# Side-chain substitutions in a minibinder against a glutamate ligase domain

The target was a bacterial glutamate ligase domain-containing protein.

Target sequence: AIIASIVSGISVEDIKESIVKYIGVGRRFEIKGHYNDALVVDDYAHHPTELKATLSAAKKLKKSTLWCVFQPHTYSRTKSLLNEFGEAFYSADKVIVTDIYAAREDNPGDIHSKDLVEKLYHNNVDVTYISKFEDIVKYLEENIQPNDLLITAGAGPIYQVGEMLLEKK

Starting binder: SNEEKIEILIEQIANTAEQLYETFQEMRKQAEEGGIGGIDPDLIIQFIFIFLKLEAKIELLIEAIKSQ

Co-folded model of the target and the binder:
Amino acid sequence: AIIASIVSGISVEDIKESIVKYIGVGRRFEIKGHYNDALVVDDYAHHPTELKATLSAAKKLKKSTLWCVFQPHTYSRTKSLLNEFGEAFYSADKVIVTDIYAAREDNPGDIHSKDLVEKLYHNNVDVTYISKFEDIVKYLEENIQPNDLLITAGAGPIYQVGEMLLEKK
Amino acid sequence: SNEEKIEILIEQIANTAEQLYETFQEMRKQAEEGGIGGIDPDLIIQFIFIFLKLEAKIELLIEAIKSQ
């Protein structure tokens, strides 16, 4: 059911019209499996508000360590929302940021994942930059513990990290 | 802008609510096939997680509206 919030004069019909388009299959939260009793999850969250919601919800699941492996989606979004991304990860215990997924954008040269990593570091988030998915998997193999929760987040191929990890069972 | 944030949150809430409904329907299907004990525990965790995400997004929407 659509949670219709009729606040500030927005009618239910106006909300319906804004939402109906492409209520087709979207990539959803997906439990990928368990790696040594840690829960491995993929989530399509790629906007700061999505990340806040996902990580806040994940924290309430009362797992040991909440890991977030984040792939920023597009250079333009990362650049325009850099400050907001810097504030989106407080619920996670350990964050890994990989390279920006370009999608169909050319690299403009004025934004890099390390810019986000620096913001997170200065906001006292436990963050590590790792470029290659294989290296992320190795890092997770060495550090993830039973009863941890791992979320891979992003609209690009970051879900493959969770799949690669699970192949190492 | 704050107005853009509100529009994005409304869209995110609708998408999350659909995911919650789909997960509920899968739980019902499993229960019809094998009773309550036939529901995959991971599916129950998924339902709870999506519900908590929906709650968090609604809280963010309320805060955005209040800051106008």

Every structure and binding outcome here came from prediction, and none was measured.

## The binder's two helices

The first variant put phenylalanine in place of Ile50 and alanine in place of Gln68: probably a neutral change. Ile50, on helix 2, had only grazed target Phe29, whereas the ring lay against both Phe29 and Arg28. The pose shifted, trading some contacts for others. Position 68, at the binder's tip, made no lasting contact either way. The starting design remained the incumbent, the best so far.

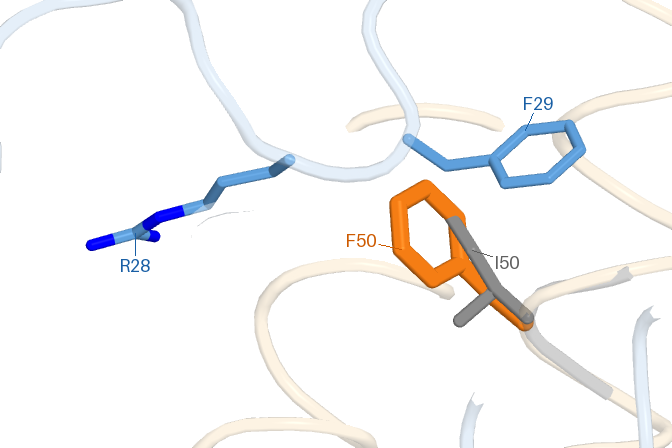
Phenylalanine (orange) in place of Ile50 (gray, overlaid on the new pose), with target Arg28 and Phe29 (blue). The close-ups each come from a single predicted structure, whose polar contacts are dashed; the text counts only contacts that most of the models share.

With phenylalanine in place of Leu9 and asparagine in place of Gln19, both on helix 1, the binder likely ranked alongside the incumbent. Phe9 rested on target Thr49 as leucine had, while the shorter Asn19 loosened its contact with target Arg28. Neither substitution was kept.

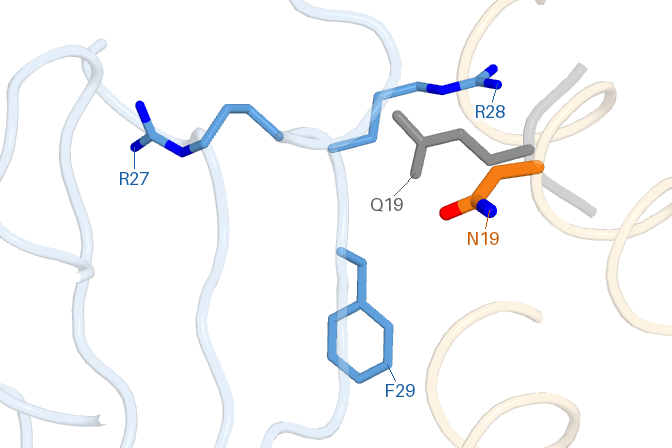
Asparagine in place of Gln19, with target Arg27, Arg28 and Phe29.

What happened with valine in place of Ile48 and leucine in place of Ala56 was that predicted binding went down. Ile48 had brushed target Leu61, and Ala56 had sat against target Ala53. The variant had no reliable modelled pose, so contacts could not explain the decline, and it was dropped.

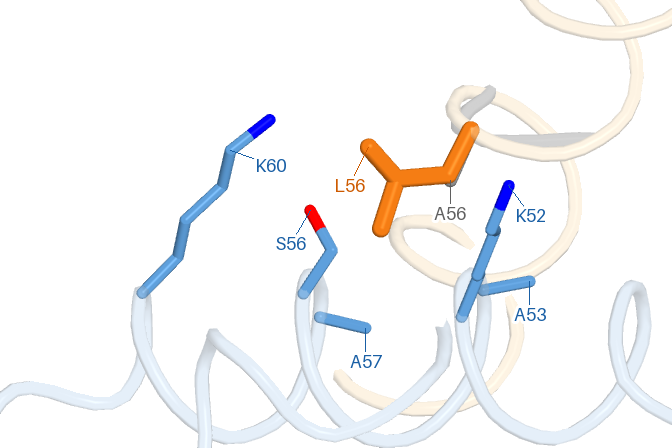
Leucine in place of Ala56, overlaid on the earlier pose, with target Lys52, Ala53, Ser56, Ala57 and Lys60.

When the binder received valine in place of Ile10 and tyrosine in place of Phe49, predicted binding stayed flat. Position 10 was away from the interface, but Phe49 filled a largely hydrophobic pocket formed by target Phe29, Thr54, Ala57, Ala58 and Leu61. Tyrosine kept most of this packing, lost Thr54 and hydrogen-bonded to target Asp43. A buried hydroxyl must give up water, which may have offset the new bond. The incumbent stood.

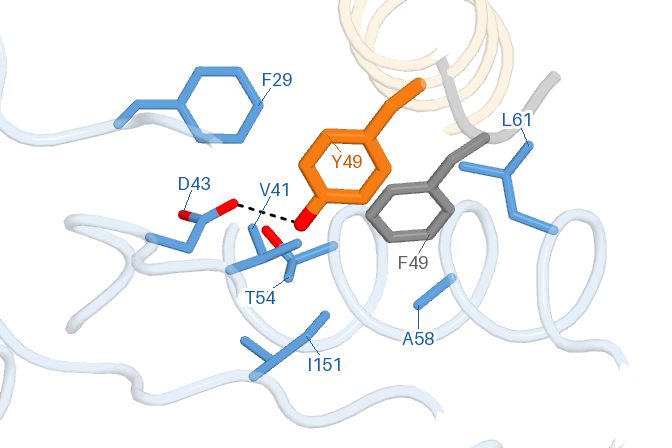
Tyrosine in place of Phe49, with target Phe29, Asp43, Thr54, Ala58 and Leu61.

## The C-terminal stretch of helix 2

Against the target, the variant with glutamine in place of Leu60 was predicted to outperform the incumbent. Leucine had leaned on target Thr49 and Lys52. Glutamine preserved both contacts and added a hydrogen bond to the Thr49 backbone, suggesting that this polar edge suited a side chain able to pack and bond at once. This variant became the incumbent.

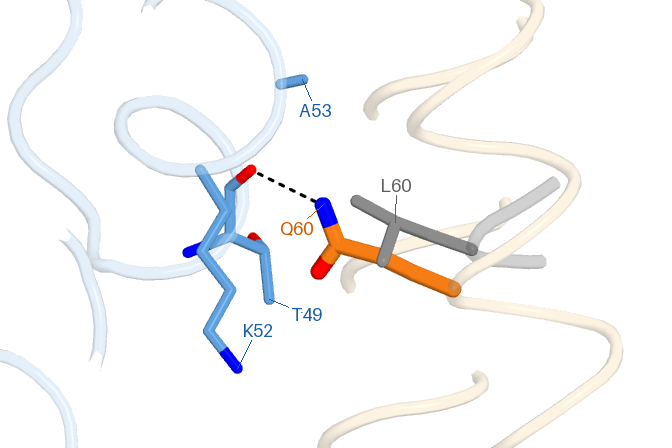
Glutamine in place of Leu60, with target Thr49, Lys52 and Ala53.

Next came arginine in place of Lys57: probably a far worse binder. In the incumbent, Lys57 touched target Glu50 and Ala53 and formed a salt bridge with Glu50. Arginine kept the packing but not the bridge, and the binder also lost contacts from Lys5 to target Thr49 and from Glu55 to target Lys60. The bulkier guanidinium group may have disturbed the fit despite conserving the charge. Lysine stayed.

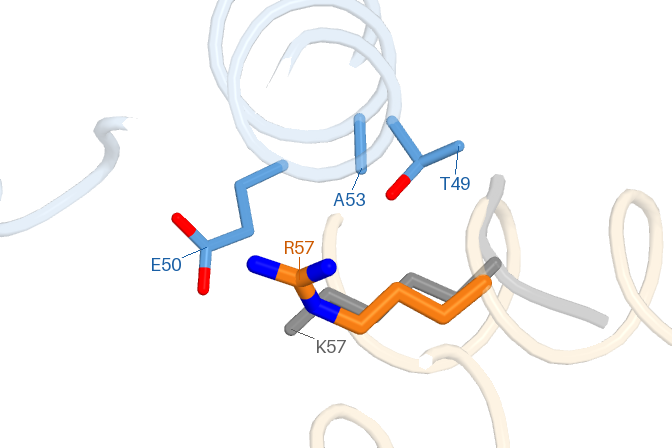
Arginine in place of Lys57, with target Thr49, Glu50 and Ala53.

With tyrosine in place of Phe49 and arginine in place of Ala56, the binder likely ranked far below the incumbent. No dependable pose emerged, and the pair was discarded. Since Tyr49 had been tolerated earlier, suspicion fell on Arg56, which put a long, charged side chain where a methyl group had met target Ala53. It was not tested alone.

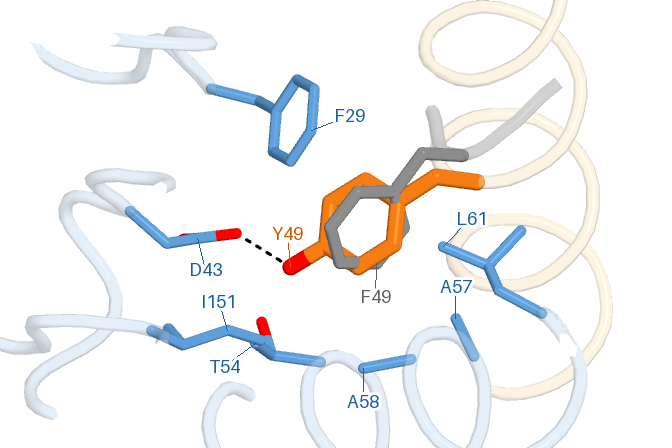
Tyrosine in place of Phe49, with target Phe29, Asp43, Thr54, Ala57 and Leu61.

## Target Arg28 and the pocket by Phe29

What happened with aspartate in place of Asn15 and histidine in place of Gln19 was that predicted binding fell. Asn15 had had no regular partner, and aspartate only skimmed target Gly24 and Arg28. Histidine lay against Arg28 as glutamine had. Elsewhere, binder Ile45 left target Ile31 and binder Glu55 lost its bridge to target Lys60. Neither substitution could be singled out, and neither was kept.

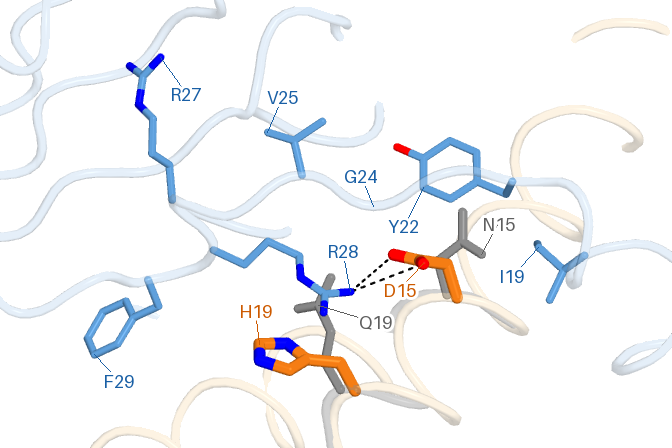
Aspartate in place of Asn15 and histidine in place of Gln19, with target Gly24, Arg27, Arg28 and Phe29.

When the binder received glutamate in place of Lys29 and methionine in place of Phe49, predicted binding rose. Position 29 made no stable target contact with either charge. Methionine retained target Phe29, Ala57, Ala58 and Leu61, but gave up Thr54 and Ile151, which the incumbent's ring had reached. Target Arg28 lost a salt bridge to binder Glu22 and gained bonds to binder Thr23 and Glu26. A more negative helix 1 may have suited that arginine, though the credit could not be divided. Both substitutions were carried forward.

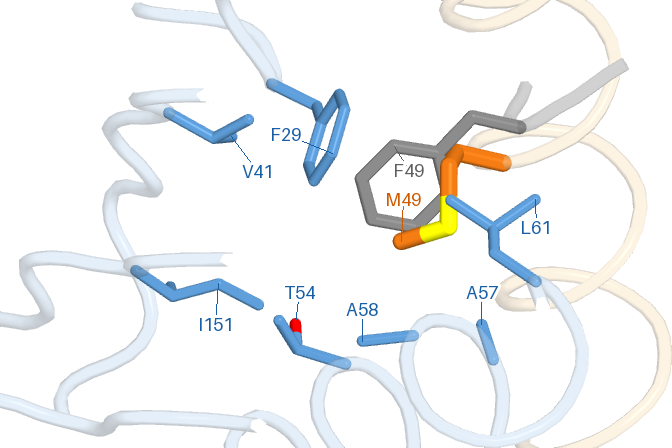
Methionine in place of Phe49, with target Phe29, Thr54, Ala57, Ala58, Leu61 and Ile151.

The variant with glutamine in place of Glu22 and asparagine in place of Gln46 was predicted to perform worse than the incumbent. Neutralizing position 22 removed a faint contact with target Arg28, whose bonds to binder Thr23 and Glu26 also vanished. Asn46 still touched target Phe29 but, perhaps being too short, lacked glutamine's hydrogen bond to its backbone. Either substitution could have mattered, and both were dropped.

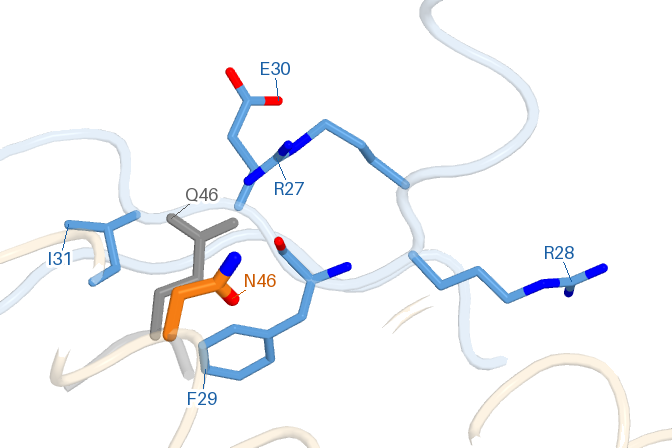
Asparagine in place of Gln46, with target Arg28, Phe29, Glu30 and Ile31.

Then came phenylalanine in place of Met49 and leucine in place of Lys57: probably a better binder. The restored ring regained target Thr54 and Ile151. Leucine surrendered the salt bridge to target Glu50 and packed only on target Ala53, a small nonpolar partner. The binder's bonds to target Arg28 and the Phe29 backbone also disappeared, so better hydrophobic packing seemingly outweighed several polar links. Lysine's bridge was evidently dispensable, and its loss alone was unlikely to explain the Arg57 result. This pair joined the incumbent.

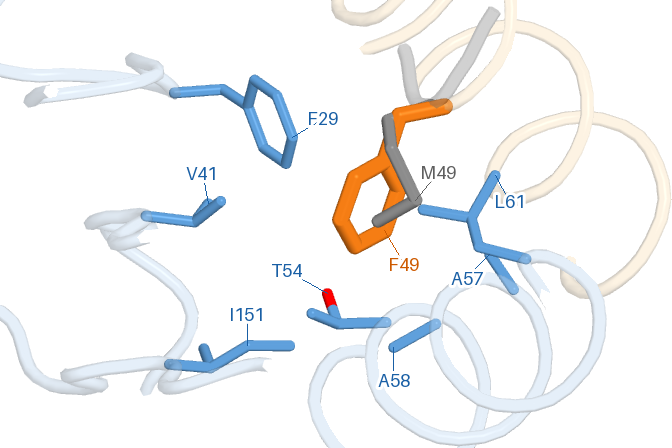
Phenylalanine in place of Met49, with target Phe29, Thr54, Ala57, Ala58, Leu61 and Ile151.

With aspartate in place of Asn15 and glutamine in place of Glu26, the binder likely ranked below the incumbent. Asp15 formed a salt bridge with target Arg28 but also approached the like charge of target Glu50. Position 26 was now out of contact with either side chain. Binder Gln46 exchanged its packing on target Phe29 and Ile31 for a hydrogen bond to the Arg28 backbone. The variant was set aside.

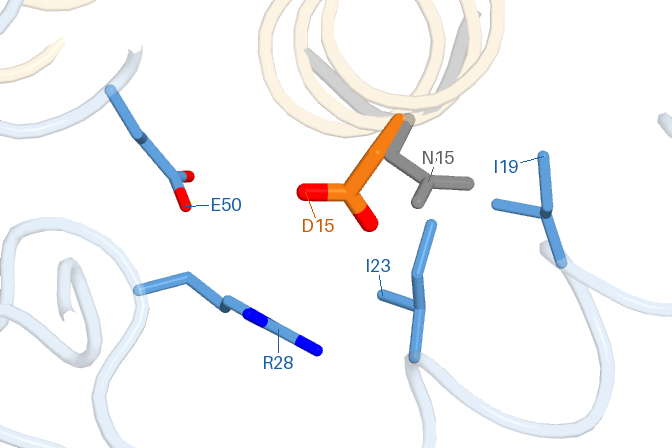
Aspartate in place of Asn15, with the old binder overlaid on the new pose and target Ile19, Ile23, Arg28 and Glu50.

What happened with aspartate in place of both Asn15 and Glu22 was that predicted binding declined. Neither position held a persistent target contact before or after. Binder Gln46 again bonded to the backbone of target Arg28 and left Ile31, hinting at an indirect effect. The incumbent was unchanged.

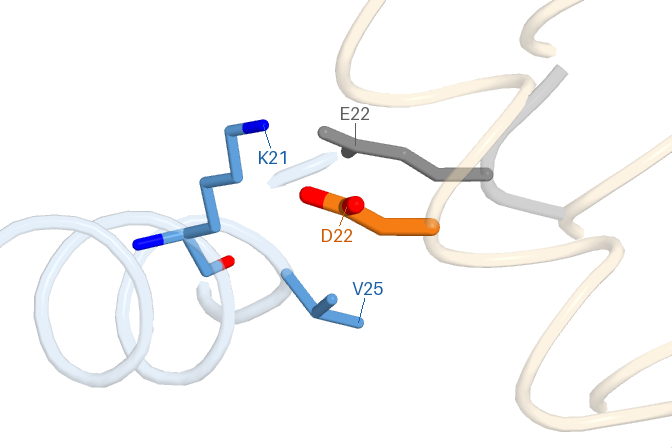
Aspartate in place of Glu22, with target Lys21 and Val25.

When the only substitution was aspartate in place of Asn15, predicted binding went down. Aspartate bridged to target Arg28, yet binder Gln46, Phe49 and Ile50 lost their respective contacts with target Ile31, Ile151 and Phe29. This isolated a substitution shared by several weaker variants. Whether or not it formed a bridge, Asp15 accompanied a loss of helix 2 packing, a plausible source of the penalty. Asparagine was retained.

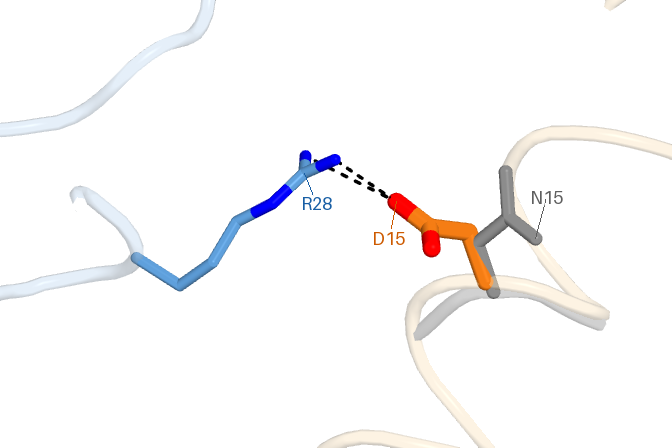
Aspartate in place of Asn15, with the old binder overlaid on the new pose and target Arg28.

## Along the target's helix

The variant with leucine in place of Ile48 and histidine in place of Ala56 was predicted to perform on par with the incumbent. Leu48 settled more fully against target Leu61, and His56 extended beyond target Ala53 to Lys52 and Ser56. Size alone therefore seemed not to explain the earlier results with leucine and arginine at position 56. The added contacts brought no evident gain and were not adopted.

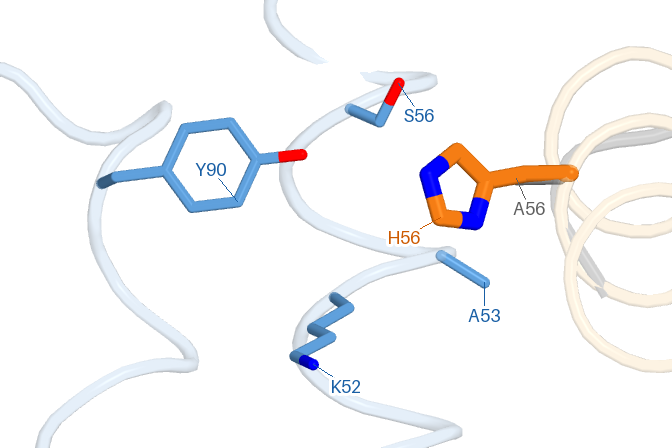
Histidine in place of Ala56, with the old binder overlaid on the new pose and target Lys52, Ala53, Ser56 and Tyr90.

Another variant put glutamine in place of Glu55 and threonine in place of Leu57: probably a neutral change. Position 55 only grazed target Lys60, charged or not. The smaller Thr57 kept just a light touch on target Ala53, suggesting that leucine's packing there was not essential. The incumbent stood.

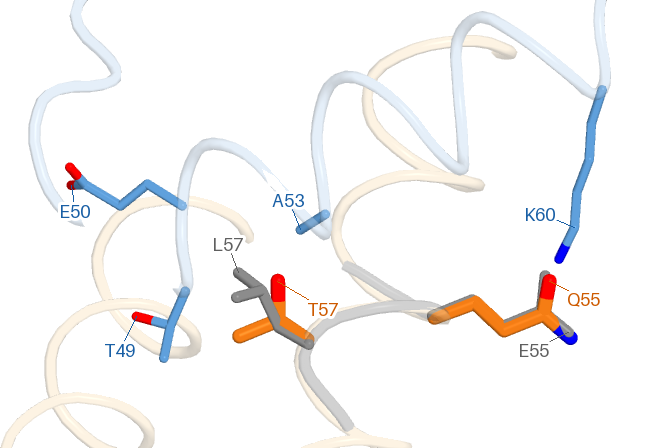
Threonine in place of Leu57 and glutamine in place of Glu55, with target Glu50, Ala53 and Lys60.

With methionine in place of Gln46 and tryptophan in place of Phe49, the binder likely ranked level with the incumbent. Met46 covered target Phe29 and Ile31 as glutamine had. Tryptophan reached further into the pocket, adding target Val41 and Leu149 and a hydrogen bond to the Thr54 backbone. However, binder Asp42 and Ile45 left target Ile31, and binder Lys53 lost its salt bridge to target Asp43. Gains and losses may have cancelled, and neither substitution was kept.

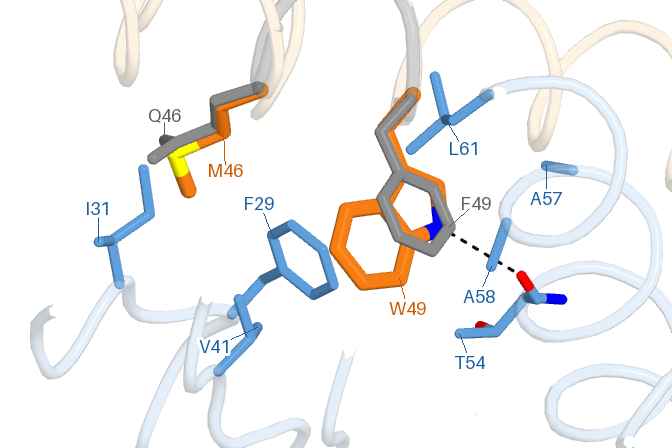
Tryptophan in place of Phe49 and methionine in place of Gln46, with the old binder overlaid on the new pose and target Phe29, Ile31, Val41, Thr54 and Leu61.

## Polar partners of target Asp43 and Thr49

What happened with threonine in place of both Gln12 and Lys53 was that predicted binding fell steeply. Gln12 had hydrogen-bonded to target Thr49 and packed on Glu50, while Lys53 had bridged to target Asp43 and lain across Ala53 and Thr54. The short threonines made neither polar link, and binder Lys5 and Gln60 also lost their packing on target Thr49. The variant was discarded.

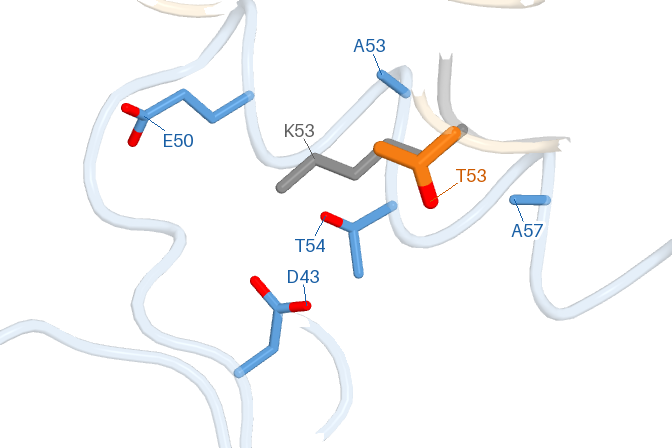
Threonine in place of Lys53, with target Asp43, Glu50, Ala53 and Thr54.

When the binder received glutamine in place of Glu3 and threonine in place of Gln12, predicted binding dropped. Position 3 stayed clear of the target. Thr12 packed on target Glu50 but again lacked the hydrogen bond to Thr49, the likeliest cause. The decline was milder with Lys53 intact, suggesting that the lysine contributed too. Neither substitution was kept.

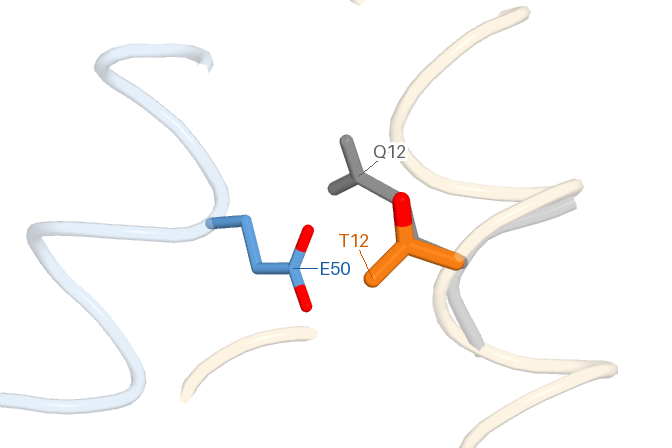
Threonine in place of Gln12, with the old binder overlaid on the new pose and target Glu50.

## The assembled interface

The best design overall carried glutamate in place of Lys29, leucine in place of Lys57 and glutamine in place of Leu60. It was predicted to bind far better than the start, with a confidently modelled interface.

Final binder: SNEEKIEILIEQIANTAEQLYETFQEMREQAEEGGIGGIDPDLIIQFIFIFLKLEALIEQLIEAIKSQ

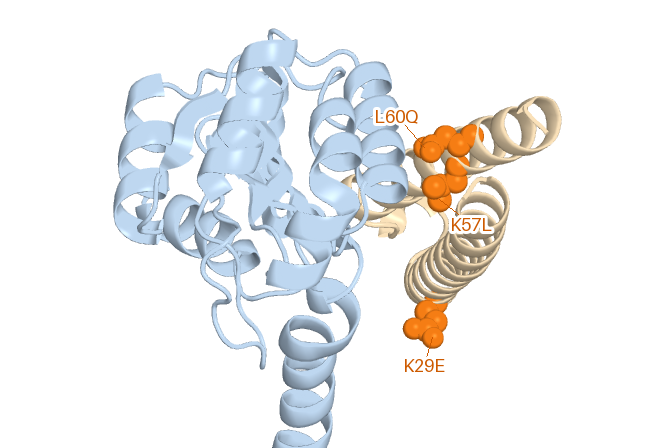
The final complex, with the target pale blue, the binder pale orange and side chains differing from the start as orange spheres.

The predictions favored a large hydrophobic side chain at binder position 49, filling the pocket between target Phe29 and the helix bearing Thr54 to Leu61. Phenylalanine served well, and variants with tyrosine or tryptophan offered no advantage. Around it, binder Ile45, Gln46, Ile50 and Leu52 covered target Ile31, Phe29 and Ala57.

They also favored long polar side chains at the edges: binder Gln12 and Gln60 hydrogen-bonding to target Thr49, and binder Lys53 reaching target Asp43. Opposite target Ala53, uncharged residues sufficed: alanine or histidine at binder position 56, and leucine or threonine at 57. Binder Glu29 was retained, although its own contribution was never isolated.

The clearest substitutions to avoid were aspartate at binder position 15 and arginine at 57. Threonine at 12 or 53, leucine or arginine at 56, and asparagine at 46 were suspect on the evidence of paired substitutions. Throughout, a new salt bridge or extra contact did not by itself improve predicted binding, particularly when existing packing was lost.